The target was an ASCH domain-containing protein from Hyphomicrobiales.

Target sequence: MIYPHLPKLALSIRQPWAWLIVEGYKPIENRDWKPWNPGLKFRGEFAIHCGMQVEESCAISLARGYHPVTNERQVFPVPARYQTGGIVGTGEIVDIVTFHDDDYFVGVYGLVIANAKPVDFIAVKGALGFFDWRKKLEAA

Starting minibinder sequence: GEALKRALRAEIRSLIKQMREVKEIMRKLHNQIFAAKRRDPDPNAPELVRLEAQHLKAAQEYLKLFRERVAVAAALAEAEA

Folding the sequences together gives this model.
Amino acid sequence: MIYPHLPKLALSIRQPWAWLIVEGYKPIENRDWKPWNPGLKFRGEFAIHCGMQVEESCAISLARGYHPVTNERQVFPVPARYQTGGIVGTGEIVDIVTFHDDDYFVGVYGLVIANAKPVDFIAVKGALGFFDWRKKLEAA
Amino acid sequence: GEALKRALRAEIRSLIKQMREVKEIMRKLHNQIFAAKRRDPDPNAPELVRLEAQHLKAAQEYLKLFRERVAVAAALAEAEA
Repeated sequence: MIYPHLPKLALSIRQPWAWLIVEGYKPIENRDWKPWNPGLKFRGEFAIHCGMQVEESCAISLARGYHPVTNERQVFPVPARYQTGGIVGTGEIVDIVTFHDDDYFVGVYGLVIANAKPVDFIAVKGALGFFDWRKKLEAA
Repeated sequence: GEALKRALRAEIRSLIKQMREVKEIMRKLHNQIFAAKRRDPDPNAPELVRLEAQHLKAAQEYLKLFRERVAVAAALAEAEA
């Protein structure tokens, strides 16, 4: 098994939001999934995947030293280039909520993430919801 | 020019204020929903159904305001380039 220490399932999160999660700034991932979406029942470790697109407004805010949700002054140690199109970290979904006081909660559902950390980049295509990312390596 | 940038910055401040107000409404509704569930665990209780509809509407307004703020911030960045 390739990368045997990494979780089976991944979730795609657009950059730079994925970087904010991996580095421990953003403890909430937002979704507006339908209430019957099976992802709302998921708990446990997952791989943090990011697609090819970078959300420009968030990237500009971070580069200029502003919090991307509150617009308050906050300097971030942003990388020279955001990694895209692959696995960038791991974390753990510990709860899924419809309200959270954290500023990063802006969606209908908040996926509460603990123990986020970076991993060495693994190029791989994404999919909707939680997906088995190893199957995507051979489909490339 | 400078008048446009000033207007865009003012709009961002206004949207942030509105977001704070809506999030406070959401917090109050969240607490009321918790209390209503303790009083009556029936998921179809009229009070709970009404509160959850109000909470969803507020959550959707919050997300709309956030998206508007993102769009205005992009416009400001363009004007500053």

All structures and effects on binding were computed, and none was tested by experiment.

The first round mutated binder arginine 27 to tyrosine in helix 1. The arginine lay against target Phe99 and formed a salt bridge with target Asp101. Predicted affinity declined steeply from the starting design, which remained the current lead. Tyr27 still met Phe99, but the salt bridge disappeared, and binder Lys23 lost its contacts with target Asp101 and Asp102. This acidic loop probably favored a positively charged partner.

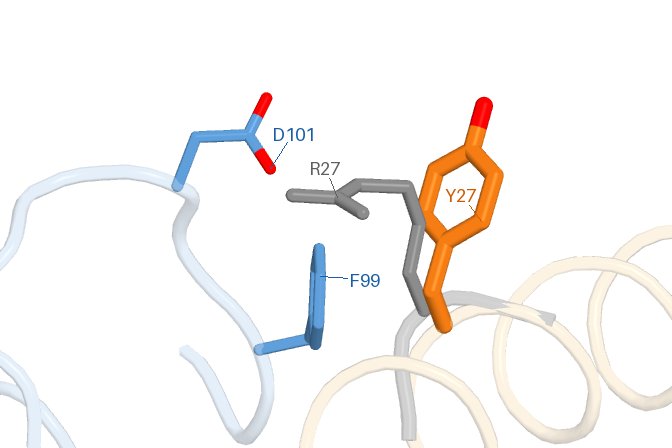
Binder arginine 27 (gray) to tyrosine (orange), with target Phe99 and Asp101 in blue. Each close-up shows one of several predicted models, with close polar atoms joined by dashes; the text goes by what most predictions agree on, which may be fewer bonds.

Round 2 changed binder phenylalanine 66 to leucine in helix 2, where the ring rested on target Trp17, Val69 and Val106. The modeled interaction suffered greatly, and the mutation was dropped. The variant could not be placed reliably on the target, so its contacts were unknown, although leucine may have been too small for this hydrophobic patch.

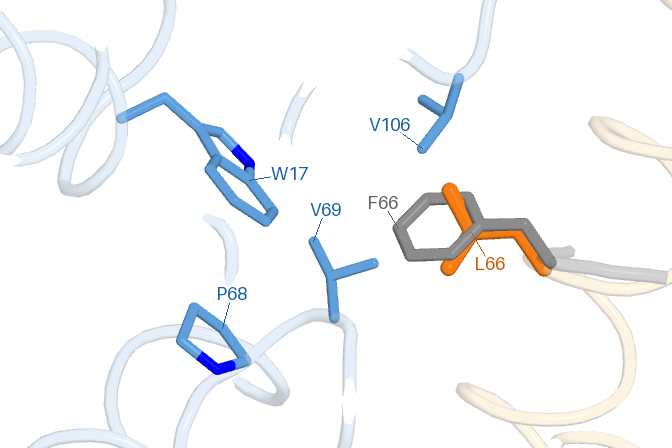
Binder phenylalanine 66 to leucine, with target Trp17, Pro68, Val69 and Val106.

Round 3 mutated binder histidine 55 to phenylalanine. This helix 2 histidine lay against target Thr98 and hydrogen-bonded to its backbone. Our calculations indicated that the mutation strongly disfavored complex formation, so His55 stayed. Phe55 touched target Thr98 and Phe99 but had no polar atom in its ring, and the added packing apparently could not replace the hydrogen bond.

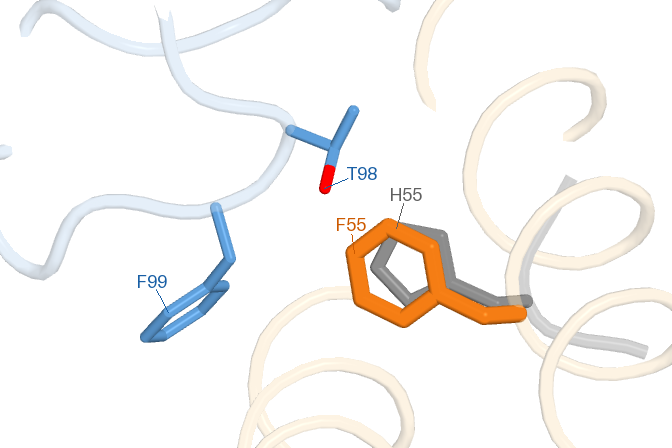
Binder histidine 55 to phenylalanine, with target Thr98 and Phe99.

Round 4 changed binder tyrosine 62 to alanine in helix 2, where the ring contacted target Val106. The variant was predicted to bind more tightly and became the current lead. Ala62 only grazed Val106. Elsewhere, binder Lys23 hydrogen-bonded to the backbone of target Phe105, binder Met26 met that same residue, and binder Ala59 reached target Val108, while binder Phe66 left target Val69. Removing the bulky tyrosine may have let the helices settle against this stretch of the target.

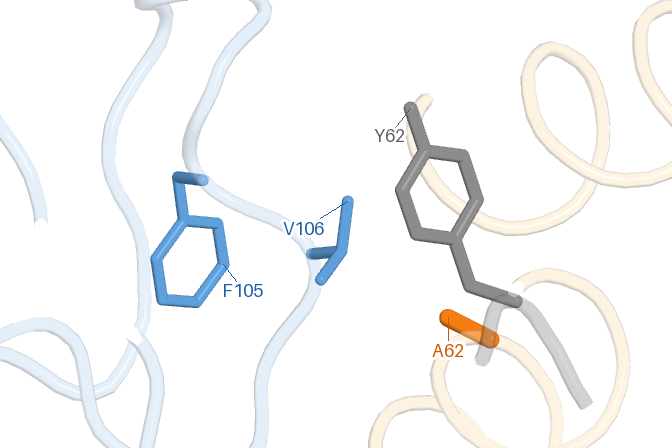
Binder tyrosine 62 to alanine, with target Phe105 and Val106.

Round 5 mutated binder alanine 62 to histidine, replacing the methyl group that scarcely reached target Val106. Computed affinity improved over the current lead, and His62 was carried forward. It packed against Val106, although binder Lys23 lost its hydrogen bond to target Phe105. The compact ring plausibly filled space that alanine left empty, without the bulk of tyrosine.

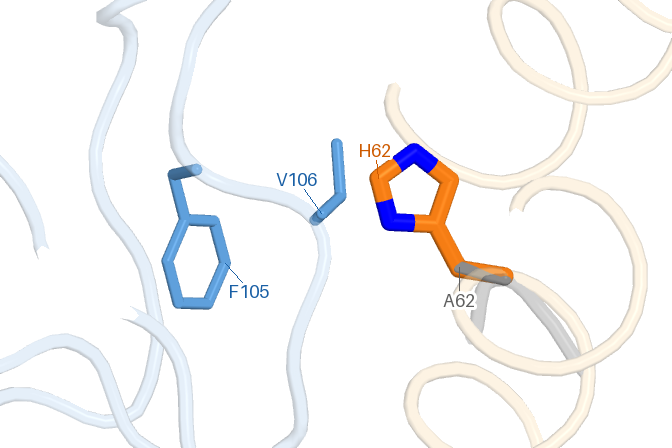
Binder alanine 62 to histidine, with target Phe105 and Val106.

Round 6 changed binder alanine 74 to serine, at a helix 2 site in marginal contact with Ser57 on a target helix. The predicted interaction was essentially unaffected, and Ala74 was retained. Serine made equally little contact, suggesting that its hydroxyl found no partner.

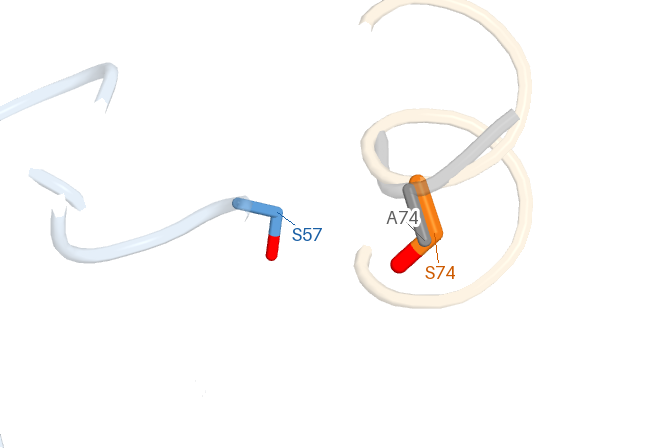
Binder alanine 74 to serine, with target Ser57.

Round 7 mutated binder alanine 77 to glutamine near the end of helix 2. In the current lead, the alanine only brushed target Ile60. Our calculations indicated a roughly neutral effect on complex formation, and the mutation was not kept. Gln77 packed against target Ser57 and Ile60 and hydrogen-bonded to the Ser57 backbone. Binder Phe66 regained target Val69, while binder Ile16 lost target Asn71. That loss, or the cost of ordering a flexible side chain, may have offset the gains.

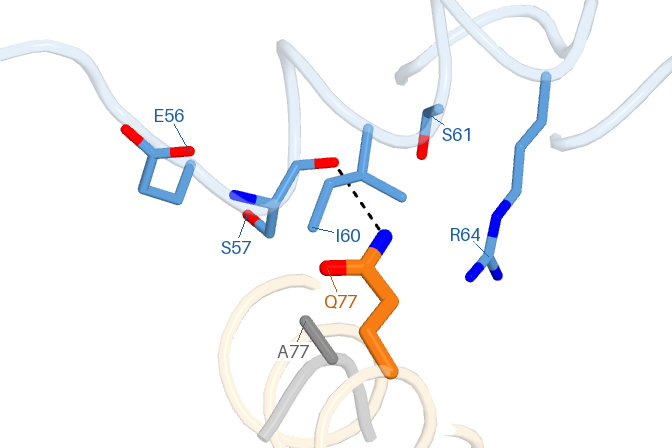
Binder alanine 77 to glutamine, with target Ser57, Ile60 and their neighbors.

Round 8 changed binder arginine 69 to methionine in helix 2. The arginine hydrogen-bonded to the backbone of target Pro68 and Val69 and leaned on Val69. Binding was predicted to be neither tighter nor looser, so Arg69 stayed. Methionine preserved only the packing, suggesting that the hydrogen bonds brought little net benefit, perhaps because water could substitute for them.

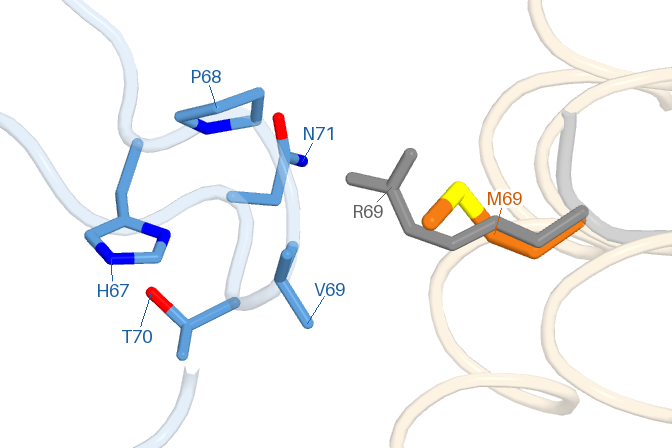
Binder arginine 69 to methionine, with the target loop from His67 to Asn71.

Round 9 again mutated binder phenylalanine 66 to leucine, now alongside His62, with the phenyl ring contacting target Trp17 and Val106. Predicted affinity fell far below that of the current lead, and Phe66 was kept. Leucine held Val106 but lost Trp17, while binder Lys23 gained a hydrogen bond to the target Phe105 backbone. Aromatic packing against Trp17 therefore seemed important.

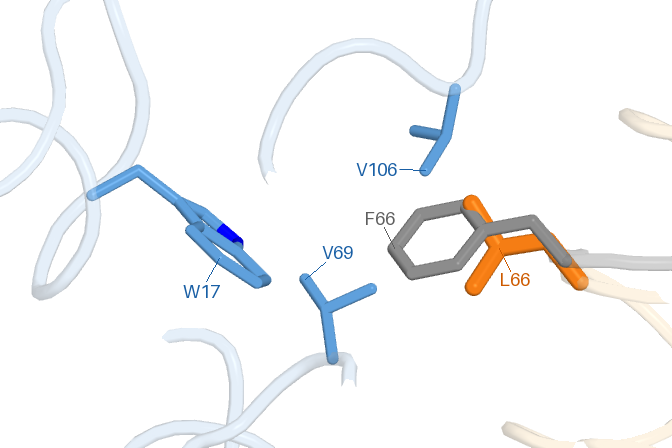
Binder phenylalanine 66 to leucine, with target Trp17, Val69 and Val106.

Round 10 changed binder histidine 30 to tryptophan in helix 1, where histidine rested on target Phe99. The modeled interaction was largely unaffected, and His30 remained. Tryptophan also lay on Phe99 and reached no new partner, so its extra surface probably went unused.

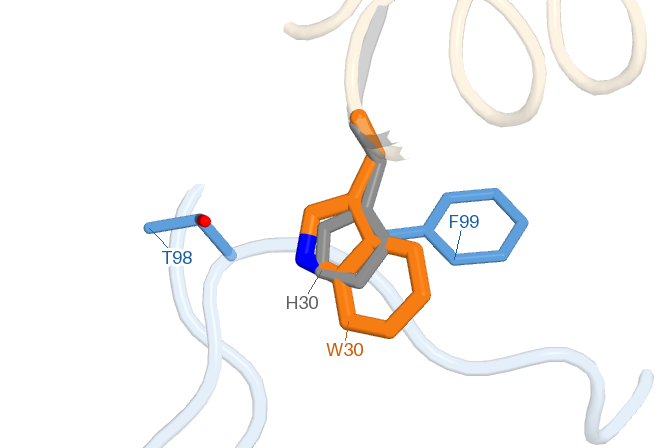
Binder histidine 30 to tryptophan, with target Thr98 and Phe99.

Round 11 mutated binder histidine 62 to leucine at the contact with target Val106. Our calculations indicated that this was about neutral toward complex formation, and the current lead stood. Leucine maintained the contact, while binder Lys23 traded its hydrogen bond to the target Asp101 backbone for packing and a backbone hydrogen bond with target Phe105. Size and shape appeared to matter more at position 62 than polarity.

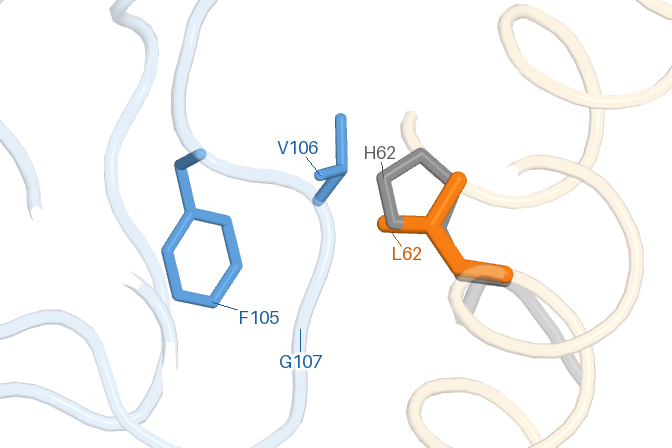
Binder histidine 62 to leucine, with target Phe105, Val106 and Gly107.

Round 12 changed binder arginine 20 to tyrosine in helix 1, where arginine formed a salt bridge with target Glu72. The variant was expected to bind about as tightly as the current lead and was set aside. Tyr20 merely skimmed target Thr70, Glu72 and Asp103. Either the salt bridge contributed little or these light contacts compensated for it.

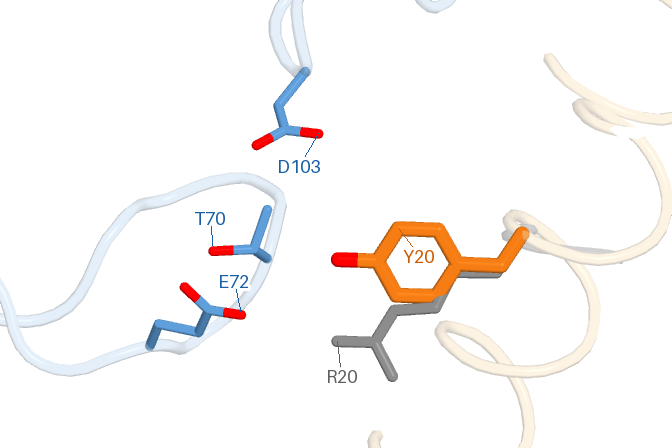
Binder arginine 20 to tyrosine, with target Thr70, Glu72 and Asp103.

Round 13 mutated binder histidine 62 to isoleucine, replacing the ring that sat against target Val106. Computed affinity declined from the current lead, which kept His62. Isoleucine also contacted Val106, and binder Lys23 gained the hydrogen bond to target Phe105, so the contacts did not explain the decline. Branching next to the backbone may have fitted less well than the shapes of histidine and leucine.

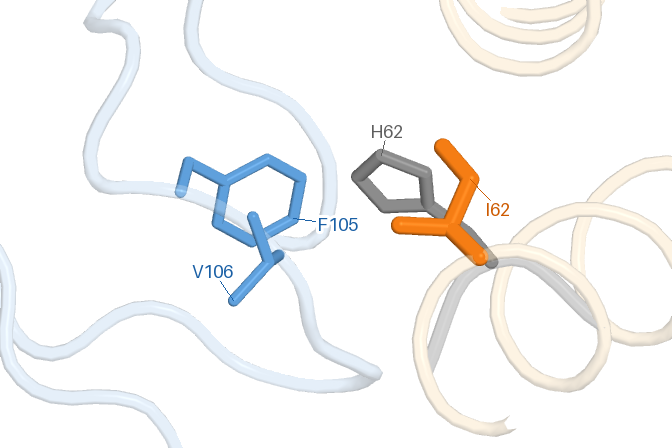
Binder histidine 62 to isoleucine, with target Phe105 and Val106.

Round 14 changed binder histidine 30 to phenylalanine at its contact with target Phe99. The predicted interaction was little affected, and the mutation was not adopted. Phe30 met Phe99 as histidine and tryptophan had, suggesting that these rings were interchangeable here.

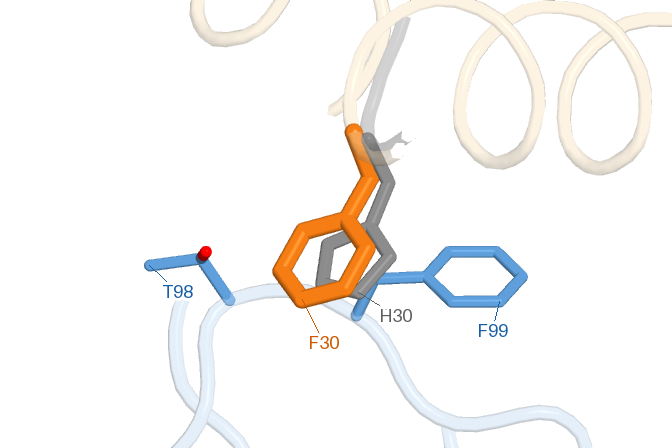
Binder histidine 30 to phenylalanine, with target Thr98 and Phe99.

Round 15 mutated binder arginine 20 to glutamine, replacing the salt-bridge partner of target Glu72. Our calculations indicated little effect on complex formation, and Arg20 stayed. Gln20 made no persistent contact with the target. Together with the tyrosine variant, this implied that the salt bridge was dispensable.

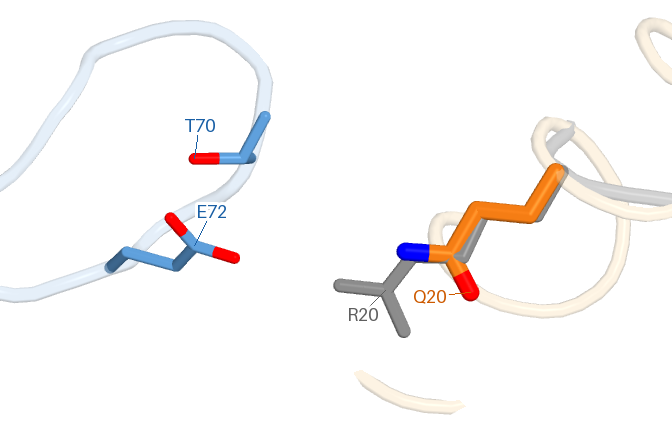
Binder arginine 20 to glutamine, with target Thr70 and Glu72.

Round 16 changed binder valine 70 to asparagine in helix 2, where valine lightly touched target Glu55 and Ser57. Predicted binding was neither tighter nor looser, and Val70 was retained. Asn70 hydrogen-bonded to Glu55, while packing against target Val69 passed from binder Arg69 to binder Phe66. The new bond may only have repaid the cost of stripping water from the polar groups.

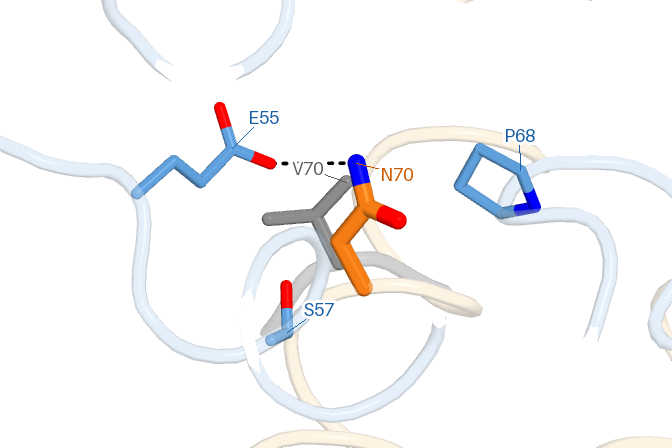
Binder valine 70 to asparagine, with target Glu55, Ser57 and Pro68.

The best design overall came from round 5 and differed from the start only by tyrosine 62 to histidine. Its predicted binding was far better than that of the starting design, and its interface was modeled with confidence.

Final sequence: GEALKRALRAEIRSLIKQMREVKEIMRKLHNQIFAAKRRDPDPNAPELVRLEAQHLKAAQEHLKLFRERVAVAAALAEAEA

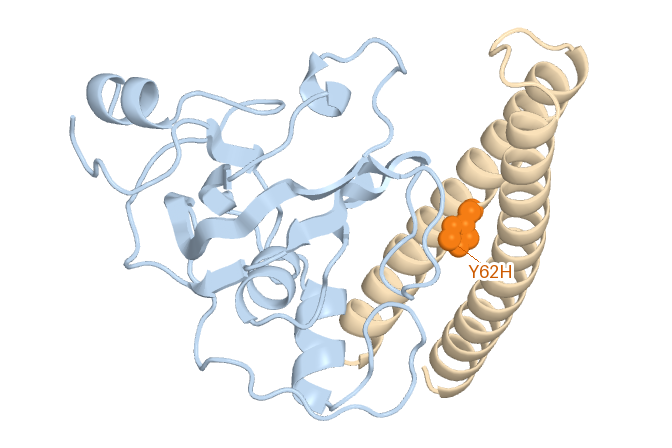
The whole complex, with the target in pale blue, the binder in pale orange and the side chain from tyrosine 62 to histidine as orange spheres.

Overall, the predictions favored a binder with an aromatic Phe66 against target Trp17 and Val106, a positive Arg27 beside target Phe99 and Asp101, and a His55 able to hydrogen-bond to the target Thr98 backbone. Binder Lys23 and Met26 also engaged the target loop containing Phe99, although neither was varied. Against target Val106, the models preferred a medium-sized histidine or leucine at binder position 62. Binder position 30 accepted each ring tried, while the mutations at positions 20, 69, 70, 74 and 77 made little predicted difference, even when they added hydrogen bonds. The calculations argued against leucine at binder position 66, tyrosine in place of the charge at 27, a nonpolar ring at 55, and bulky tyrosine, small alanine or β-branched isoleucine at 62.